Side chains of a minibinder against ATP synthase subunit delta

The target is ATP synthase subunit delta from Nitratidesulfovibrio vulgaris.

Target sequence: MTGNIVARRYARALFALGAKSGVGELDKLGSDLAALAGALDAAPELGRIFRNPIITAGEKRNVILKLVEKYGVSATVRNFCLLLADKGRLDCLSDIQAFYGVLLDAEKGVIRGELMTAVELAEAKRAQVKAALEQQAGRKLELTFSVNKDILGGVVLKVGDRVLDASLRAQLGILKDNIKRGE

Starting binder sequence: DEEEEEKEKIFMAMLLLKLLFVLGPPYIKKLSPKTIEFFKEAAEKTPNPEFKKMFEEFLKKAQ

The two are predicted to dock like this:
């Protein structure tokens, strides 16, 4: 979620805290956040509770503490969640986790990408693509594969915030523009 | 700054070329002349000999 400045601030604060202890702590904090964010995504009523201004900070603390205990998260994440409850920001937890993930990827030198095709690629071809792109980039690549029949053919490659569209749909759009201009 | 944007553009162009090589001829033969010109212009603007070599091999397969 772009534009959630508050979530980014909290994510950076937690990341800075974990960075003092190293990558292992950063990974543990990330796993803890993901477990809690996943619980919120699976139970929409928790989001409604955390957004409700009538429910006190103390009551919200009690709710999040039960989740913390259930998932066995570290004391660092536990205390972070209690701070979020006191500040009325538990509704941002999923966005905080997402931005924390971006910071962690950058720290570890991981490139995250998506490859979209019109038809599903075979497993062997997916492995070939992943290996070849990692070799070309010189860094580890977390590549997600997806199918979108609307692109008609070809590929769309998204890496970070850049999109390279070599789809048949895009090529047909270029052809229409050339015809209109008399080119 | 502009130098870093140019390096990133070349990096992305090389990734896309490599992807197309791995996917093979069905994905290469359908590319528009504008897409091919984009790669040609990138190859002319950078002194990177590896990119120029990849582009030459790409043109052979695009036929």
């Amino acid at each position: 979620m772009t534009g959630n400045i508050v979530a980014r601030r909290y994510a950076r604060a937690l990341f800075a805290l974990g960075a003092k202890s190293g990558v292992g702590e950063l990974d543990k904090l990330g796993s803890d956040l993901a477990a809690l964010a996943g619980a919120l995504d699976a139970a929409p009523e928790l989001g409604r509770i955390f957004r409700n201004p009538i429910i006190t900070a103390g009551e919200k603390r009690n709710v999040i503490l039960k989740l913390v205990e259930k998932y066995g998260v570290s004391a660092t994440v536990r205390n972070f969640c209690l701070l979020l409850a006191d500040k009325g920001r538990l509704d941002c937890l999923s966005d905080i986790q997402a931005f924390y993930g971006v910071l962690l990827d950058a720290e570890k030198g991981v490139i995250r990408g998506e490859l979209m095709t019109a038809v599903e690629l075979a497993e062997a071809k997916r492995a070939q693509v992943k290996a070849a792109l990692e070799q070309q980039a010189g860094r580890k690549l977390e590549l997600t594969f997806s199918v979108n029949k609307d692109i008609l053919g070809g590929v769309v490659l998204k890496v970070g915030d850049r999109v390279l569209d070599a789809s048949l749909r895009a090529q047909l759009g270029i052809l229409k523009d050339n015809i209109k201009r008399g080119e | 700054d502009e130098e870093e944007e140019e390096k990133e553009k070349i990096f992305m162009a090389m990734l896309l070329l490599k992807l197309l090589f791995v996917l093979g001829p069905p994905y290469i033969k359908k590319l528009s002349p504008k897409t091919i010109e984009f790669f040609k212009e990138a190859a002319e603007k950078t002194p990177n000999p590896e990119f120029k070599k990849m582009f030459e091999e790409f043109l052979k397969k695009a036929q």

Nothing here is measured: structures and binding outcomes alike are computational predictions.

How does the binder swap Ser32Pro affect predicted binding?

Result: It improves, and this variant becomes the parent sequence. The loop residue loses its backbone hydrogen bond to target Gln171 but still rests against it and now reaches Ala166. Proline's ring may stiffen the loop while adding nonpolar contact.

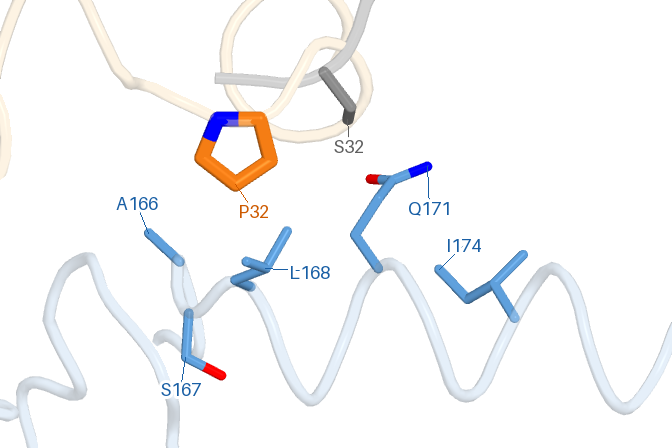
Ser32Pro, with the old side chain gray, the new one orange and target residues, including Ala166 and Gln171, blue. Here and below, any dashes link polar atoms that lie close in one sampled model; the description keeps to bonds found in a majority of the models.

In what direction, if any, do Tyr27Trp, Lys34Thr and Thr35Met move binding?

Result: Predicted binding stays about level, so the parent stands. In helix 2, Trp27 keeps tyrosine's contact with target Val155 and adds Thr117, Val119 and Leu121, yet the wider footprint brings no net gain here.

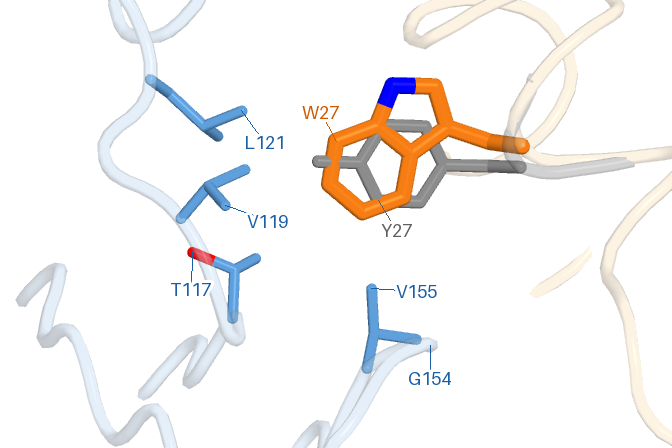
Tyr27Trp beside target Thr117, Val119, Leu121 and Val155.

Do Glu8Pro, Lys34Ser and Phe38His leave binding unchanged?

Result: No, predicted binding falls, and the swaps are dropped. The binder loses Glu8's salt bridge to target Arg162 and Phe38's contact with target Leu164. Proline may also strain helix 1.

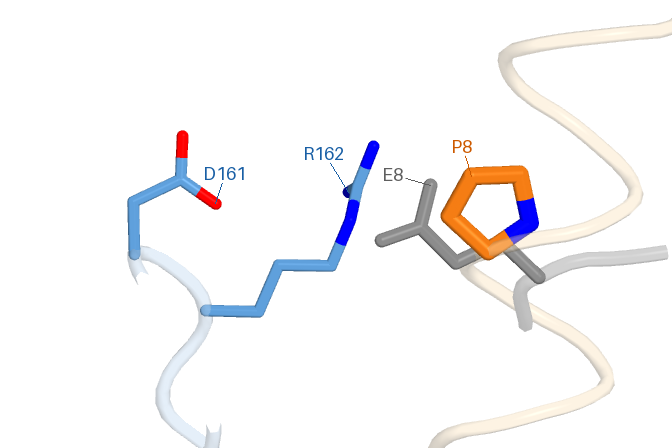
Glu8Pro beside target Asp161 and Arg162.

Is Leu15Ile with Lys34Glu predicted to improve on the parent sequence?

Result: No, it is a large step backward, and the binder can no longer be placed reliably. In the parent, Leu15 lies against target Gln136 and Ala137, while Lys34 only grazes target Ile174. Branching near the backbone or the reversed charge could be responsible.

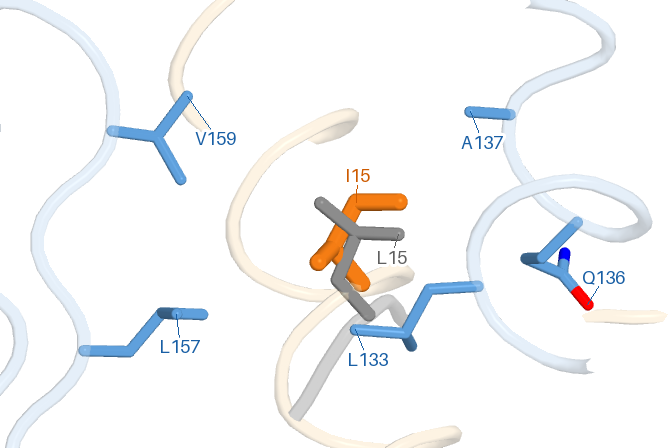
Leu15Ile among target Leu133, Gln136 and Ala137.

Could Leu19Ala, Tyr27Trp and Thr35Met boost binding?

Result: Yes, predicted binding rises, and all three join the parent sequence. Leu19 reaches target Leu115, Val129 and Leu157, whereas alanine just brushes Val129 and Leu133. Trp27 spreads over target Thr117, Leu121, Gly154 and Val155, and Met35 keeps threonine's contact with target Ala166. The second trial shares the last two swaps, which suggests that the smaller residue at 19 helps helix 1 settle.

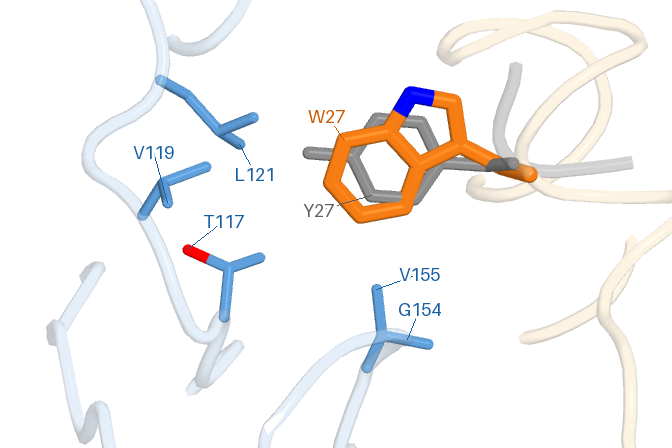
Tyr27Trp beside target Thr117, Leu121, Gly154 and Val155.

What is the binding outcome of Glu8Lys, Phe38His and Glu41Asp?

Result: Little change is predicted, and the parent stays. Lys8 replaces the salt bridge to target Arg162 with a like charge, and Asp41 has no lasting contact. Binder Phe39 meets target Leu164 as His38 leaves it, perhaps compensating.

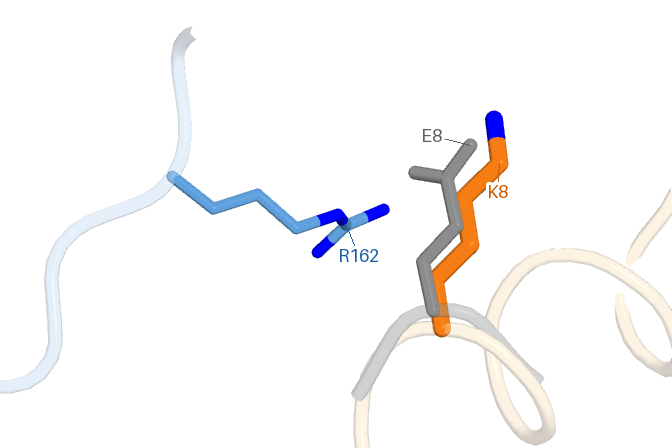
Glu8Lys beside target Arg162.

Which way, if any, do Phe38His and Lys60Arg move binding?

Result: Upward in the prediction, and both enter the parent sequence. His38 in helix 3 gives up phenylalanine's contact with target Leu164, and neither residue at binder position 60 steadily touches the target. The contacts do not explain the gain.

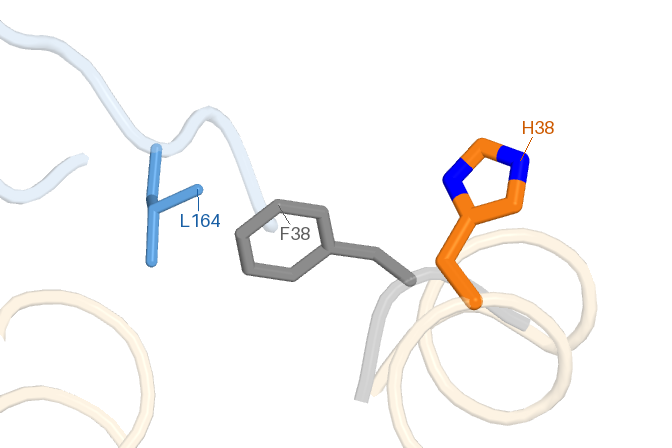
Phe38His beside target Leu164.

Is binding unchanged by Ala19Tyr and Met35Lys?

Result: No, predicted binding drops sharply, with no dependable placement of the binder. The parent's Ala19 sits against target Leu133, and its Met35 against target Leu164 and Ala166. Tyrosine may crowd the first site, while lysine would bring charge to a nonpolar patch.

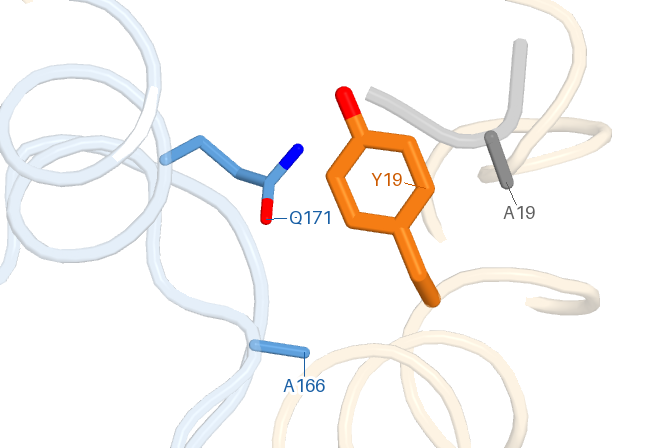
Ala19Tyr, with the old binder laid onto the new pose, and target Ala166 and Gln171.

Are Trp27Tyr and Glu50Ser predicted to be an improvement?

Result: No, they are a major setback. The smaller ring keeps target Gly154 and Val155 but loses Thr117 and Leu121, while Ser50 in helix 4 lacks glutamate's hydrogen bond to target Gln136. Either loss could matter.

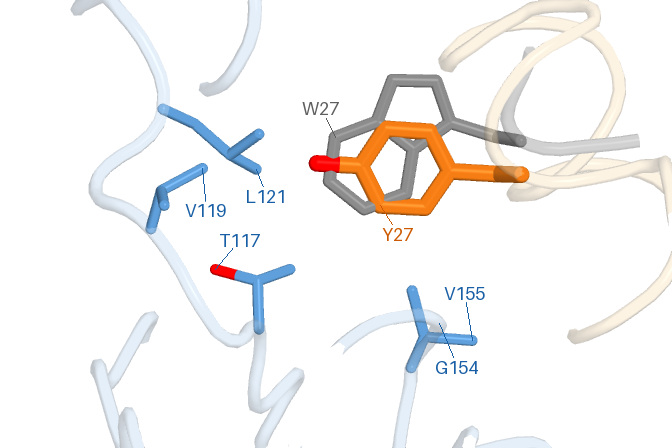
Trp27Tyr beside target Thr117, Leu121, Gly154 and Val155.

Could Glu3Asn, Met14Ala and Glu50Lys strengthen binding?

Result: No, predicted binding is far weaker. Ala14 makes a backbone hydrogen bond to target Gln136, and binder Phe51 moves in, but the binder loses Glu50's hydrogen bond and the packing of Met14, Leu15 and Met54 there. Unwrapping this glutamine is a plausible cost, since position 3 has no lasting contact.

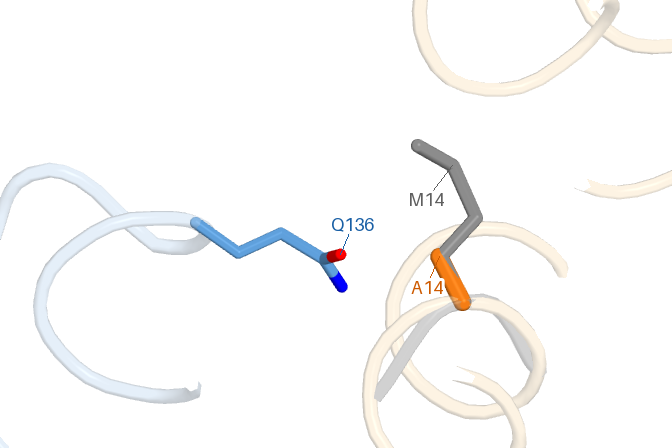
Met14Ala beside target Gln136.

How do Glu2Pro, Met14Ala and Pro47Glu affect binding?

Result: Predicted binding is impaired. Binder positions 2 and 47 lie off the interface, but the same contacts around target Gln136 disappear even with Glu50 retained. Methionine's bulk may organise this cluster, though no trial swaps it alone.

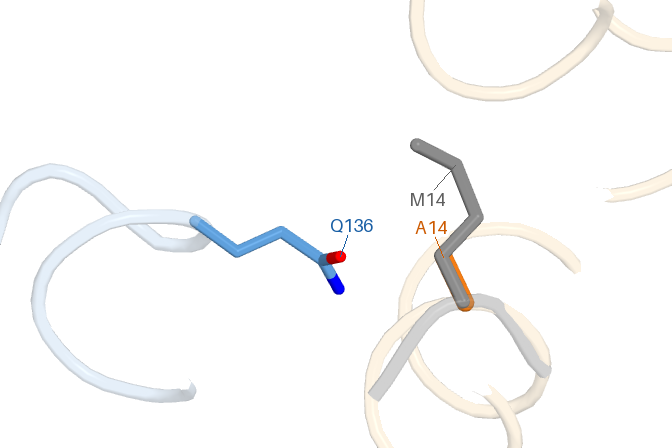
Met14Ala with target Gln136.

Where, if anywhere, does Met54Asp move binding?

Result: Steeply downward in the prediction. This helix 4 residue no longer lies against target Gln136, and binder Glu50 loses its hydrogen bond there. Short, charged aspartate apparently cannot replace methionine's long nonpolar surface.

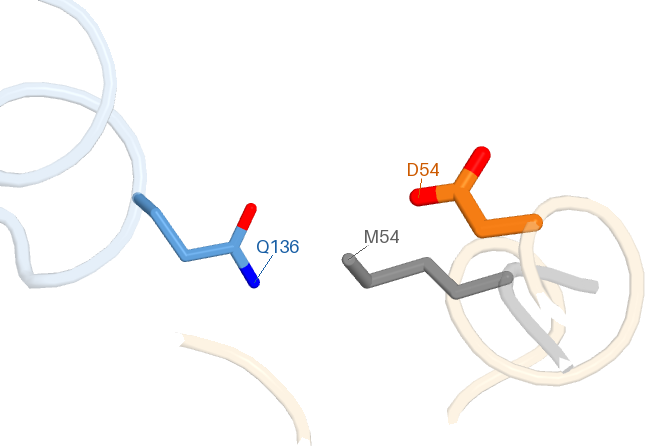
Met54Asp beside target Gln136.

Do Leu23Phe and Glu50Leu leave binding as it is?

Result: No, predicted binding falls greatly, and the binder's position becomes uncertain. The parent's Leu23 fits among target Leu121, Lys125 and Val129, where a ring may be too large. Leucine's side chain also cannot reproduce Glu50's hydrogen bond to target Gln136.

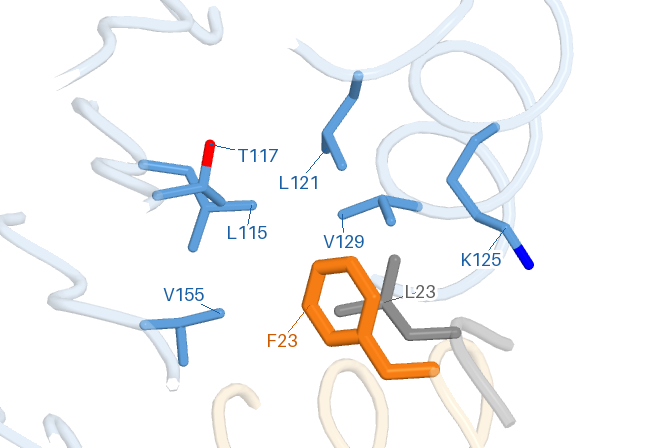
Leu23Phe among target Leu121, Lys125 and Val129.

Are Glu8Pro, Met14Ala and Glu50Lys predicted to improve on the parent sequence?

Result: No, they fare far worse. The binder loses Glu8's salt bridge to target Arg162, plus Met14's packing and Glu50's hydrogen bond at target Gln136. Since the earlier Lys8 variant holds level, the lost bridge is unlikely to be the whole cause.

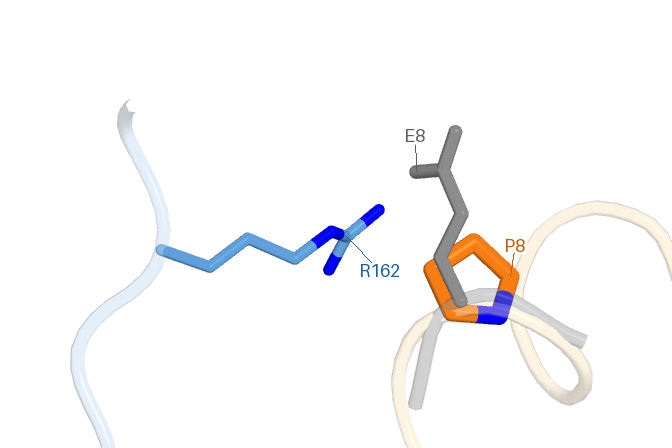
Glu8Pro beside target Arg162.

Could Phe11Trp, Met12Tyr and Met14Tyr boost binding?

Result: No, predicted binding is much reduced, and no trustworthy bound arrangement emerges. The parent's Phe11 touches target Ile111 and Ala137, and its Met12 lies across target Leu157, Val159, Arg162 and Leu164. Enlarging both along with Met14 may overfill this face of helix 1.

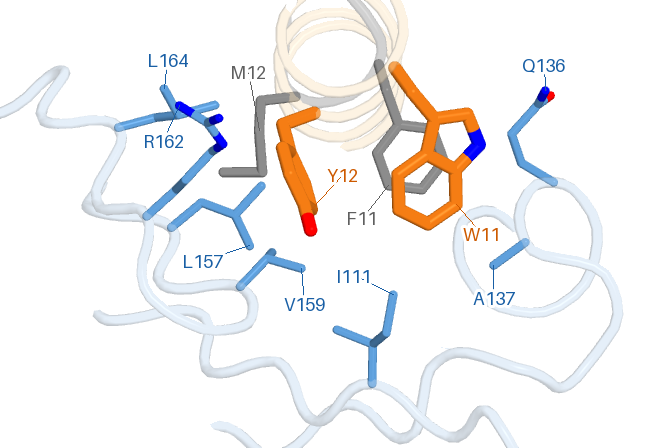
Met12Tyr and Phe11Trp among target Ile111, Ala137, Val159 and Leu164.

What is the binding outcome of Met12Ile, Val22Ile and Pro32Ser?

Result: Predicted binding is badly impaired. Ile12 loses target Leu157 and Ser32 loses target Ala166, although Ile22 adds target Ala132. Undoing the first trial's proline probably contributes.

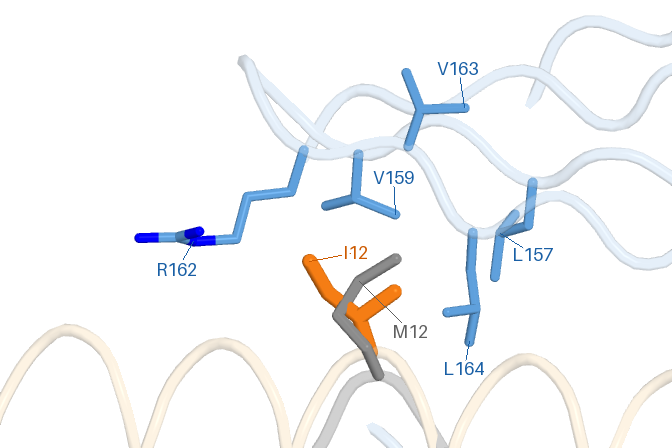
Met12Ile beside target Leu157, Val159, Arg162 and Leu164.

In what direction, if any, does Lys34Thr move binding?

Result: Predicted binding stays about the same, so the parent is kept. Threonine in helix 3 settles against target Ile174, which lysine only skims, but this contact seems to add little.

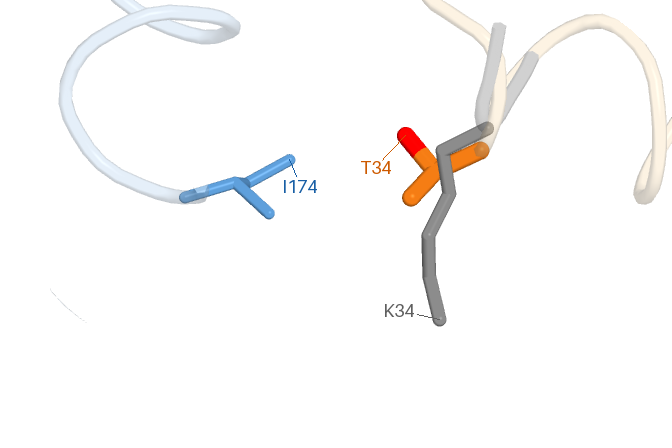
Lys34Thr beside target Ile174.

The best design carries Leu19Ala, Tyr27Trp, Ser32Pro, Thr35Met, Phe38His and Lys60Arg. It is predicted to bind far better than the starting binder, with moderate confidence in the modelled interface.

Final binder sequence: DEEEEEKEKIFMAMLLLKALFVLGPPWIKKLPPKMIEHFKEAAEKTPNPEFKKMFEEFLRKAQ

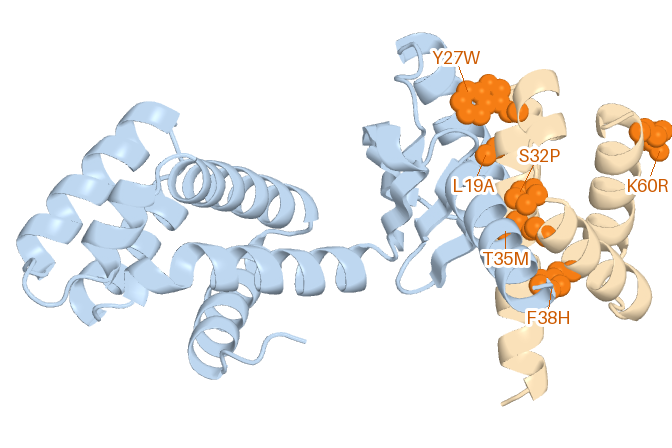
The final complex, with the target pale blue, the binder pale orange and side chains that differ from the start as orange spheres.

The predictions favor a closely fitted, largely nonpolar face on binder helix 1. Phe11, Met12, Leu15 and Leu16 cover target Ile111, Leu133, Ala137, Leu157 and Leu164, while a small Ala19, Val22 and Leu23 follow the target helix from Lys125 to Leu133. They also favor a broad tryptophan at 27 over target Thr117 and Leu121, and proline at 32 with methionine at 35 near target Ala166. Target Gln136 appears to want long nonpolar side chains at binder positions 14 and 54, with a hydrogen-bonding glutamate at 50. Binder Glu5 and Glu8 pair with target Arg162, though Glu8's charge seems negotiable.

The clearest swap to avoid is aspartate at 54. Combined swaps also argue, less directly, against larger aromatics at binder positions 11, 12, 14, 19 and 23, isoleucine at 12 or 15, proline at 8, alanine at 14, lysine at 35 and replacing Glu50.